# Shaping a nanobody against a Spirochaetales glutaredoxin

Our target is a glutaredoxin from Spirochaetales, a member of a family of small redox proteins. The site spans an exposed strand, its flanking loops and a nearby helix rich in charged residues.

Target sequence: MFDYVEYITVEGPNKNHDVEVYALSTCGFCKRALAFLRDQGISHRYIHVDLIPIEIKNKIKEALHDQFKEHVSFPFAVIDGKTTLIGFIESDWRKTLLDTK

Starting nanobody: QVQLQESGGGLEQPGGSLRLSCATSGVTYSLYEVGWYRQAPGKQRELVATFDSGGITDYADFVEGRFTISRDNAKNTVYLQMNGLRPEDTAVYYCHALVLQGSERILYQYWGQGTQVTVSS

In silico complex, binder last:
């Protein structure tokens, strides 16, 4: 989503959604969210915002808040550029990413 | 080609121990993360343990200190030491790897074929 962010991409066979995850490297819920995506074969990209310069982290948090009108906490996922998943609640992530319409 | 080969599964009694092995081959650049997942009959596959390139381990809550993931780089092998086995640990255990392939920020996923662990009650 942001040109100034150097995301890490994980390739998977499920490319049904554009999945972006903002995470903390030491956060257990963040680790569980990323493991869920890998287990489900969901292609995604992520960044550990605690491992980049603080000014970039603050820029990301401000931009996410301004665009989605959400309090930024982690994991913070952006789905297809419009839907957010905040925190790891597996049932919500399944419904958004795996349920067909 | 990256290949993951699991071994060490089998039949065990409750309270017993097994050591699973995952031999890795074909990694030409870097092994970013390796771990174990399991799938019981009729259930979703679930994460058991991971070991990242910095040596950081992580475990699912249900492990409750009973399993230990470790890595022997000289043998290109990852282990899961399973102690205090319970009937609910019965599952196919899969090795999973994230591999950097030449380029800097793209990870590819690889799965082994699985090894059966059966804990009889």
């Amino acid at each position: 989503m942001f040109d100034y962010v150097e995301y890490i991409t994980v390739e998977g066979p499920n490319k049904n959604h554009d999945v972006e995850v903002y995470a903390l490297s030491t956060c257990g819920f963040c680790k569980r969210a990323l493991a869920f995506l890998r287990d489900q074969g969901i292609s995604h990209r992520y960044i550990h915002v605690d491992l980049i310069p603080i000014e970039i982290k603050n820029k990301i948090k401000e931009a996410l808040h301004d665009q989605f009108k959400e309090h930024v906490s982690f994991p913070f996922a952006v789905i297809d550029g419009k839907t957010t998943l905040i925190g790891f609640i597996e049932s919500d992530w399944r419904k958004t990413l795996l349920d067909t319409k | 080609q990256v290949q993951l080969q699991e071994s060490g599964g089998g039949l065990e009694q409750p309270g017993g121990s097994l050591r699973l092995s995952c031999a890795t081959s074909g990694v030409t650049y870097s092994l970013y993360e390796v771990g174990w997942y399991r799938q019981a009959p009729g259930k979703q596959r679930e994460l058991v343990a991971t070991f990242d390139s910095g040596g950081i381990t992580d475990y699912a809550d249900f492990v409750e200190g009973r399993f230990t993931i470790s890595r022997d780089n000289a043998k290109n092998t990852v282990y899961l030491q399973m102690n205090g086995l319970r009937p609910e640990d019965t599952a196919v255990y899969y090795c999973h790897a994230l591999v950097l392939q030449g380029s800097e920020r793209i990870l590819y996923q690889y799965w082994g074929q699985g090894t059966q662990v059966t804990v009889s009650s």

Numbering runs sequentially along each chain, without an antibody scheme. Every structure and outcome here is a computer prediction, not a measurement.

At the start, the binder's CDR3 pairs with the target's strand, backbone to backbone, while CDR1, CDR2 and the framework face the helix. We compare each variant with the best design so far, the reference.

## E33L and L107F

Predicted affinity is far lower. The binder's Glu33, in CDR1, forms a salt bridge with target Arg38 that leucine cannot make. Its Leu107, in CDR3, rests on target Ile8 and Val10, with backbone hydrogen bonds to Thr9 and Glu11. The variant has no reliable placement, so its new contacts are unknown.

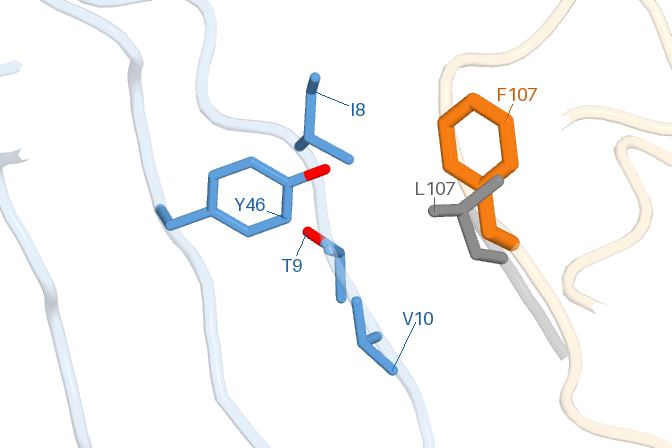
L107F near target Ile8, Thr9, Val10 and Tyr46, with the old side chain gray, the new one orange and target residues blue. Each close-up shows one of several predicted models, with close polar atoms joined by dashes; a bond that most other predictions lack is treated as absent in the text.

## Y32S, R105N and L107M

Computed binding drops sharply. In the reference, CDR1's Tyr32 only grazes target Ile8 and Tyr46. Arg105, in CDR3, makes a salt bridge with target Glu6 and hydrogen bonds to the backbone of Tyr7 and Thr9. Asparagine lacks that charge and reach, although with no dependable pose we cannot apportion blame.

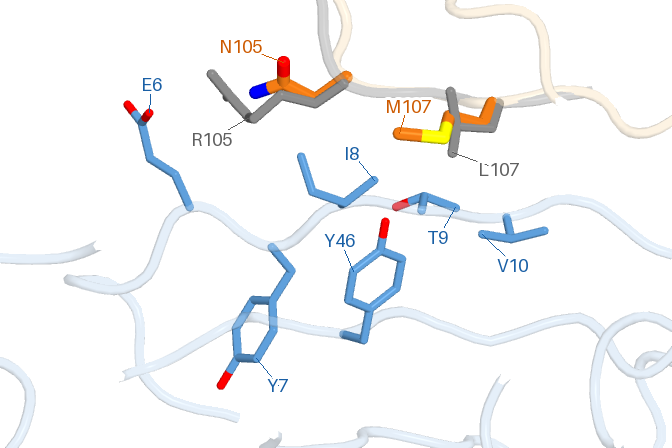
L107M and R105N beside target Glu6 through Val10 and Tyr46.

## R105Y, L107I and Y108R

These CDR3 substitutions leave predicted affinity much lower, and the docking uncertain. Tyrosine gives up the charge facing target Glu6, and isoleucine branches closer to the paired backbone than leucine does. Arginine replaces a ring that lies against target Glu11. Any of these could matter.

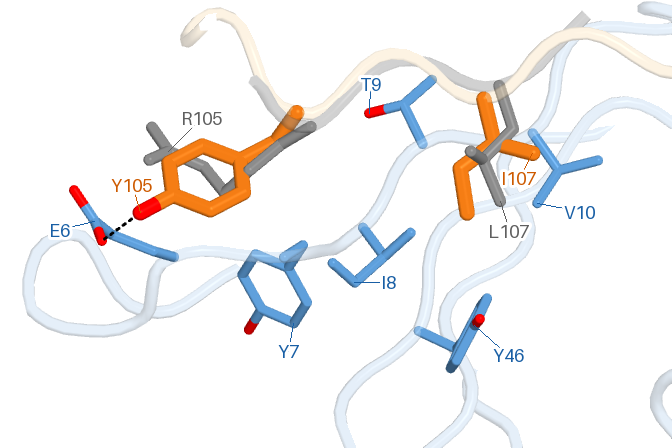
L107I and R105Y beside target Glu6 through Val10 and Tyr46.

## H96D, L98D and L107F

Here computed binding goes down steeply. CDR3's His96 brushes target Arg38, and Leu98 brushes both Arg38 and Val10. Aspartates might complement the arginine, but charge beside a valine may be costly, and Leu107 changes too. No convincing complex emerges to settle the question.

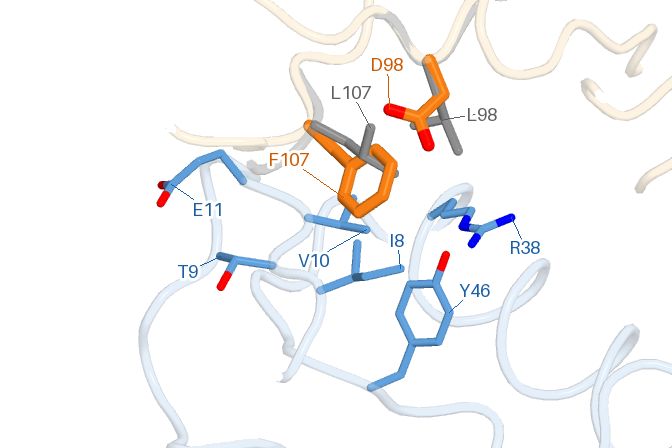
L107F and L98D, overlaid on the reference pose, near target Ile8, Val10 and Arg38.

## D58P, I106V and Y108W

Predicted affinity is lower with this trio. The reference sets CDR2's Asp58 against target Lys31, and CDR3's Ile106 and Tyr108 against Glu11. Proline may distort the binder's backbone, and tryptophan may be too bulky, but the pose is too uncertain to tell.

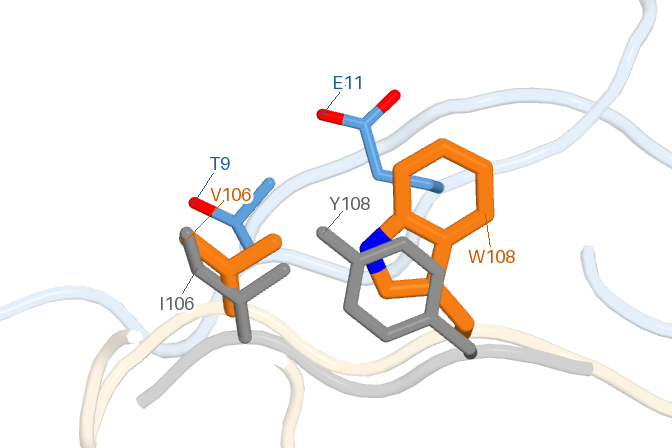
I106V and Y108W near target Thr9 and Glu11.

## R105S, I106Y and L107E

The result is a large fall in computed binding. All three positions lie along the target's strand. Serine cannot replace the salt bridge to target Glu6, and glutamate puts a charge where leucine meets hydrophobic Ile8 and Val10. Both are plausible costs, though the variant finds no clear seat.

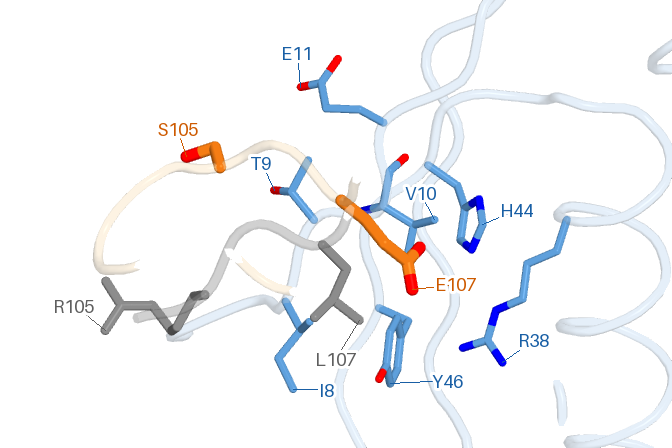
L107E and R105S, overlaid on the reference pose, near target Ile8 through Glu11 and Tyr46.

## L98F and R105K

Predicted affinity comes out far lower, with no trustworthy pose. Lysine keeps the charge facing target Glu6 but lacks arginine's broad hydrogen-bonding head. Phenylalanine, meanwhile, may crowd target Val10 and Arg38. We cannot separate those possibilities.

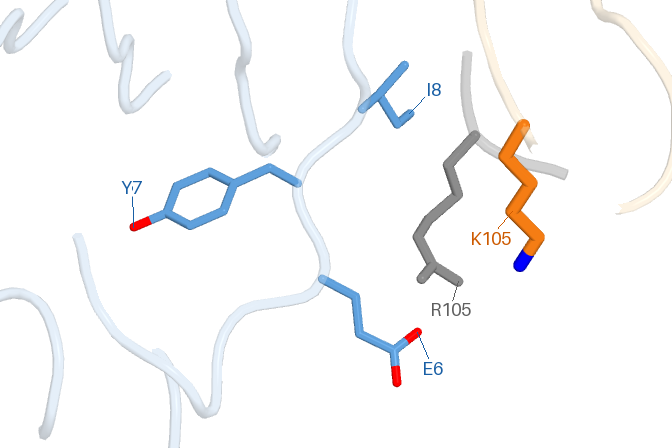
R105K, overlaid on the reference pose, near target Glu6, Tyr7 and Ile8.

## Y32R, L98I and Y108A

Computed binding goes down markedly. Arginine brings charge toward target Ile8, isoleucine reshapes a light contact with Val10, and alanine removes the ring against Glu11. Lost hydrophobic packing could be responsible, but the binder's position is unresolved.

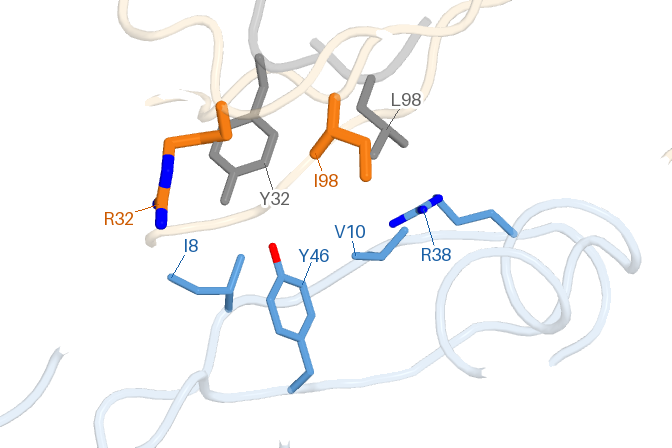
L98I and Y32R near target Ile8, Val10, Arg38 and Tyr46.

## Y32Q and I106V

This pair gives much lower predicted affinity. Glutamine replaces the ring near target Ile8 and Tyr46, while valine trims the side chain against Glu11. No firm pose results, and such modest starting contacts do not explain so large a loss.

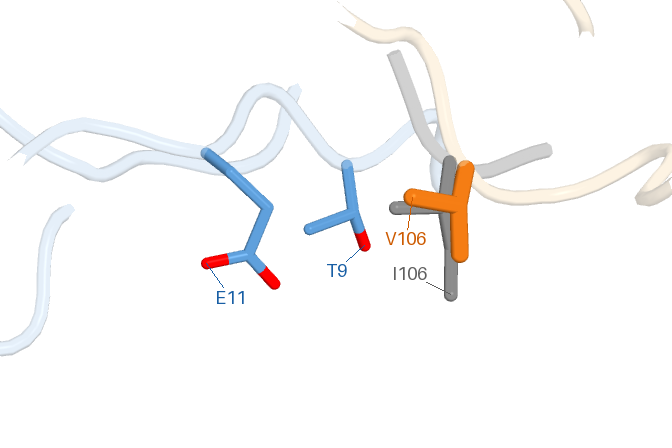
I106V near target Thr9 and Glu11.

## E33V and Y108N

Down goes computed binding, by a wide margin. Valine cannot form the salt bridge with target Arg38, and asparagine offers Glu11 less surface than tyrosine. Either loss might unsettle the complex, which is not modelled with confidence.

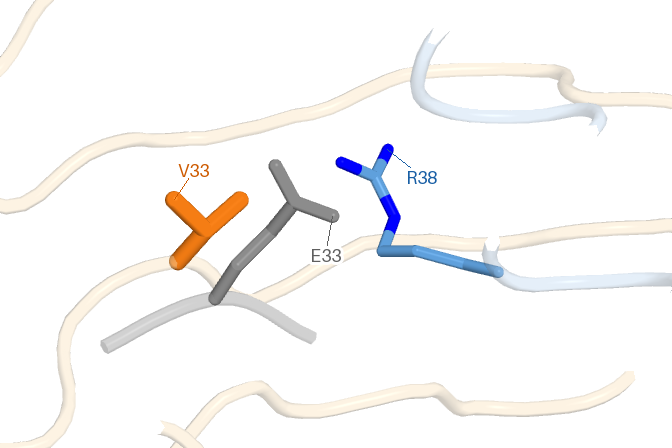
E33V near target Arg38.

## I106V and L107Y

Predicted affinity is considerably lower. Alongside the shortened side chain at 106, a large ring with a hydroxyl replaces the leucine on target Ile8 and Val10. It may fit poorly there, though we have no reliable structure to check.

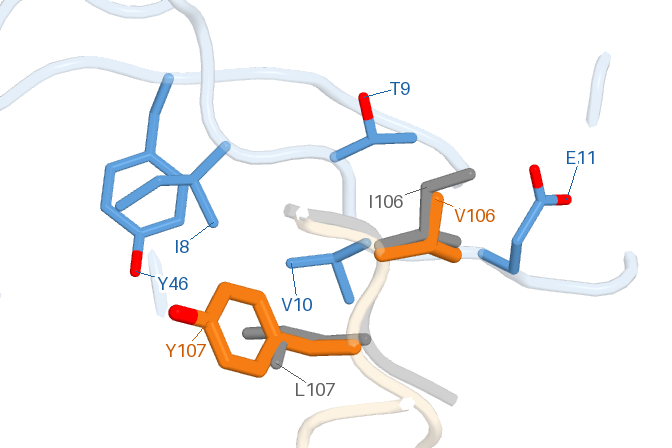
L107Y and I106V beside target Ile8 through Glu11 and Tyr46.

## Y32E and L107F

With these two, computed binding falls a long way and the placement is doubtful. Both positions border target Ile8, so one hydrophobic patch would receive a negative charge and a bulkier side chain together, perhaps a poor match.

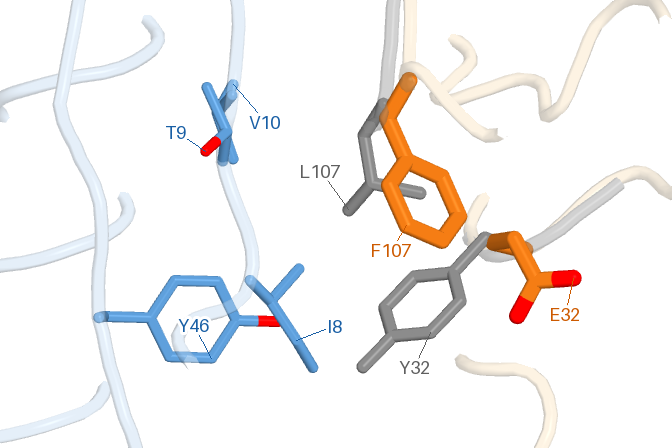
L107F and Y32E, overlaid on the reference pose, near target Ile8, Thr9, Val10 and Tyr46.

## D58Y and I106V

Predicted affinity is far higher, and this variant becomes the reference. Tyr58 lies against target Lys31, as aspartate did, but its ring offers more surface to the lysine's long hydrocarbon stem. Val106 now touches target Thr9, where isoleucine touched Glu11. Since I106V also appears in losing variants, the tyrosine is a tempting explanation, but neither substitution is tested alone.

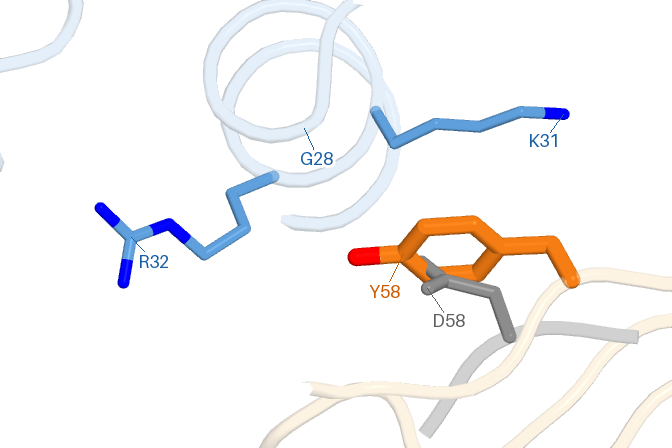
D58Y beside target Gly28, Lys31 and Arg32.

## E33D, L98F and L107P

Against the new reference, computed binding goes down heavily, with no credible pose. Aspartate shortens the acid facing target Arg38, and phenylalanine adds bulk near Val10. Proline has no backbone NH to donate, so it probably disrupts the pairing of position 107 with target Thr9 and Glu11.

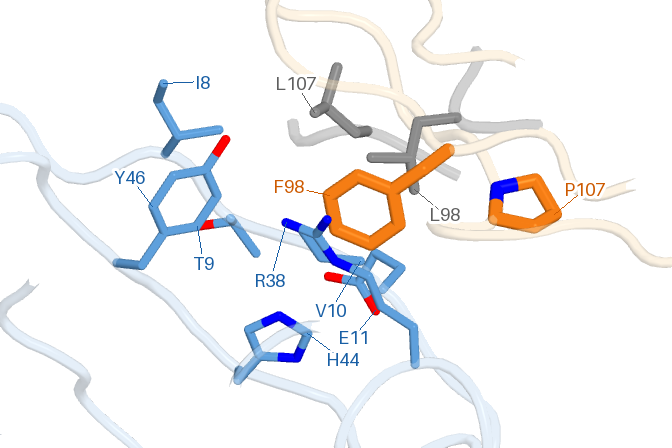
L107P and L98F, overlaid on the reference pose, near target Ile8 through Glu11 and Arg38.

## L100P, Q101R and E104R

Predicted affinity is higher, so we carry all three forward. None of these CDR3 positions holds a lasting contact with the target, before or after, although the binder's Glu33 gains a salt bridge with target Lys31. Proline might stiffen the loop, and added positive charge might suit target Glu6 and Glu11, but the contacts do not establish a cause.

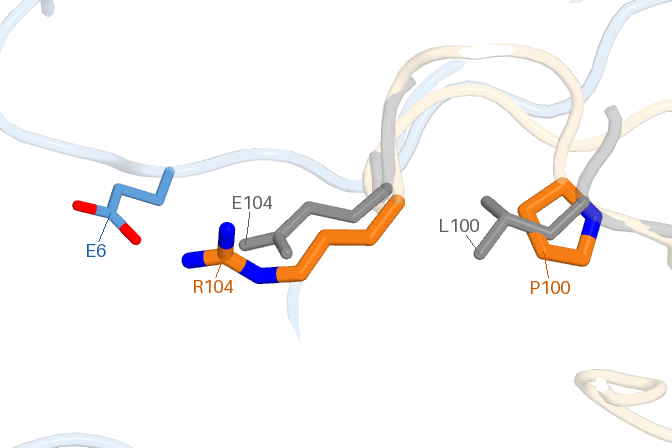
E104R and L100P with target Glu6.

## Y32F, E33D and Y59N

Computed binding goes up, and this variant becomes the reference. Tyr32, by now hydrogen-bonded to target Tyr46, gives way to a phenylalanine nestled against Ile8. Asp33 keeps the salt bridge to target Arg38 but loses Lys31, which pairs with the binder's Asp52 instead. Leu98 settles onto target Val10, while CDR2 position 59 makes no persistent contact in either form. Closer hydrophobic packing may help, though the credit belongs to the set.

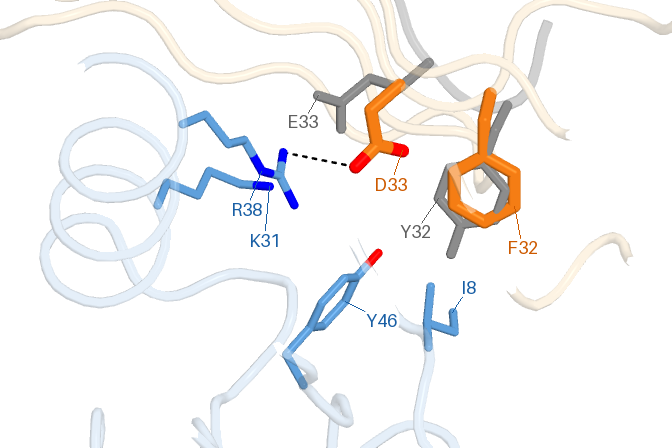
E33D and Y32F near target Ile8, Lys31, Arg38 and Tyr46.

## The resulting design

This design is the best overall, with a confidently modelled interface and far higher predicted affinity than the start. It carries Y32F, E33D, D58Y, Y59N, L100P, Q101R, E104R and I106V.

Final nanobody: QVQLQESGGGLEQPGGSLRLSCATSGVTYSLFDVGWYRQAPGKQRELVATFDSGGITYNADFVEGRFTISRDNAKNTVYLQMNGLRPEDTAVYYCHALVPRGSRRVLYQYWGQGTQVTVSS

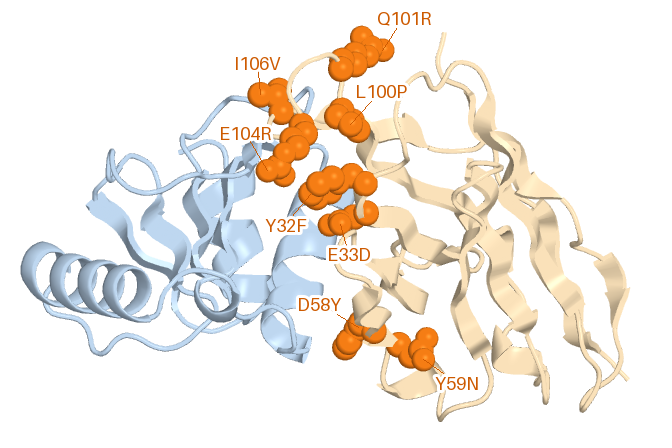
The final complex, with the target pale blue, the binder pale orange and side chains that differ from the start as orange spheres.

## What this target wants

Along the target's strand, the predictions favor a CDR3 that preserves backbone pairing with Thr9 and Glu11. They favor binder Arg105 opposite Glu6, Leu107 and Phe32 on Ile8, Leu98 and Gln109 on Val10, and Tyr108 against Glu11.

Along the helix, they favor complementary charge with broad packing. Acids at binder positions 33 and 52 meet target Arg38 and Lys31, and Tyr58 covers Gly28, Lys31 and Arg32. The framework contributes too: its Tyr37 and Leu47 rest on target Ala35, and its Arg45 and Trp111 engage Asp39.

The predictions argue against replacing the binder's Leu98, Arg105, Leu107 or Tyr108, removing the ring at 32, or losing the acid at 33. Because every variant combines substitutions, these are patterns across designs, and no single position's effect is proven.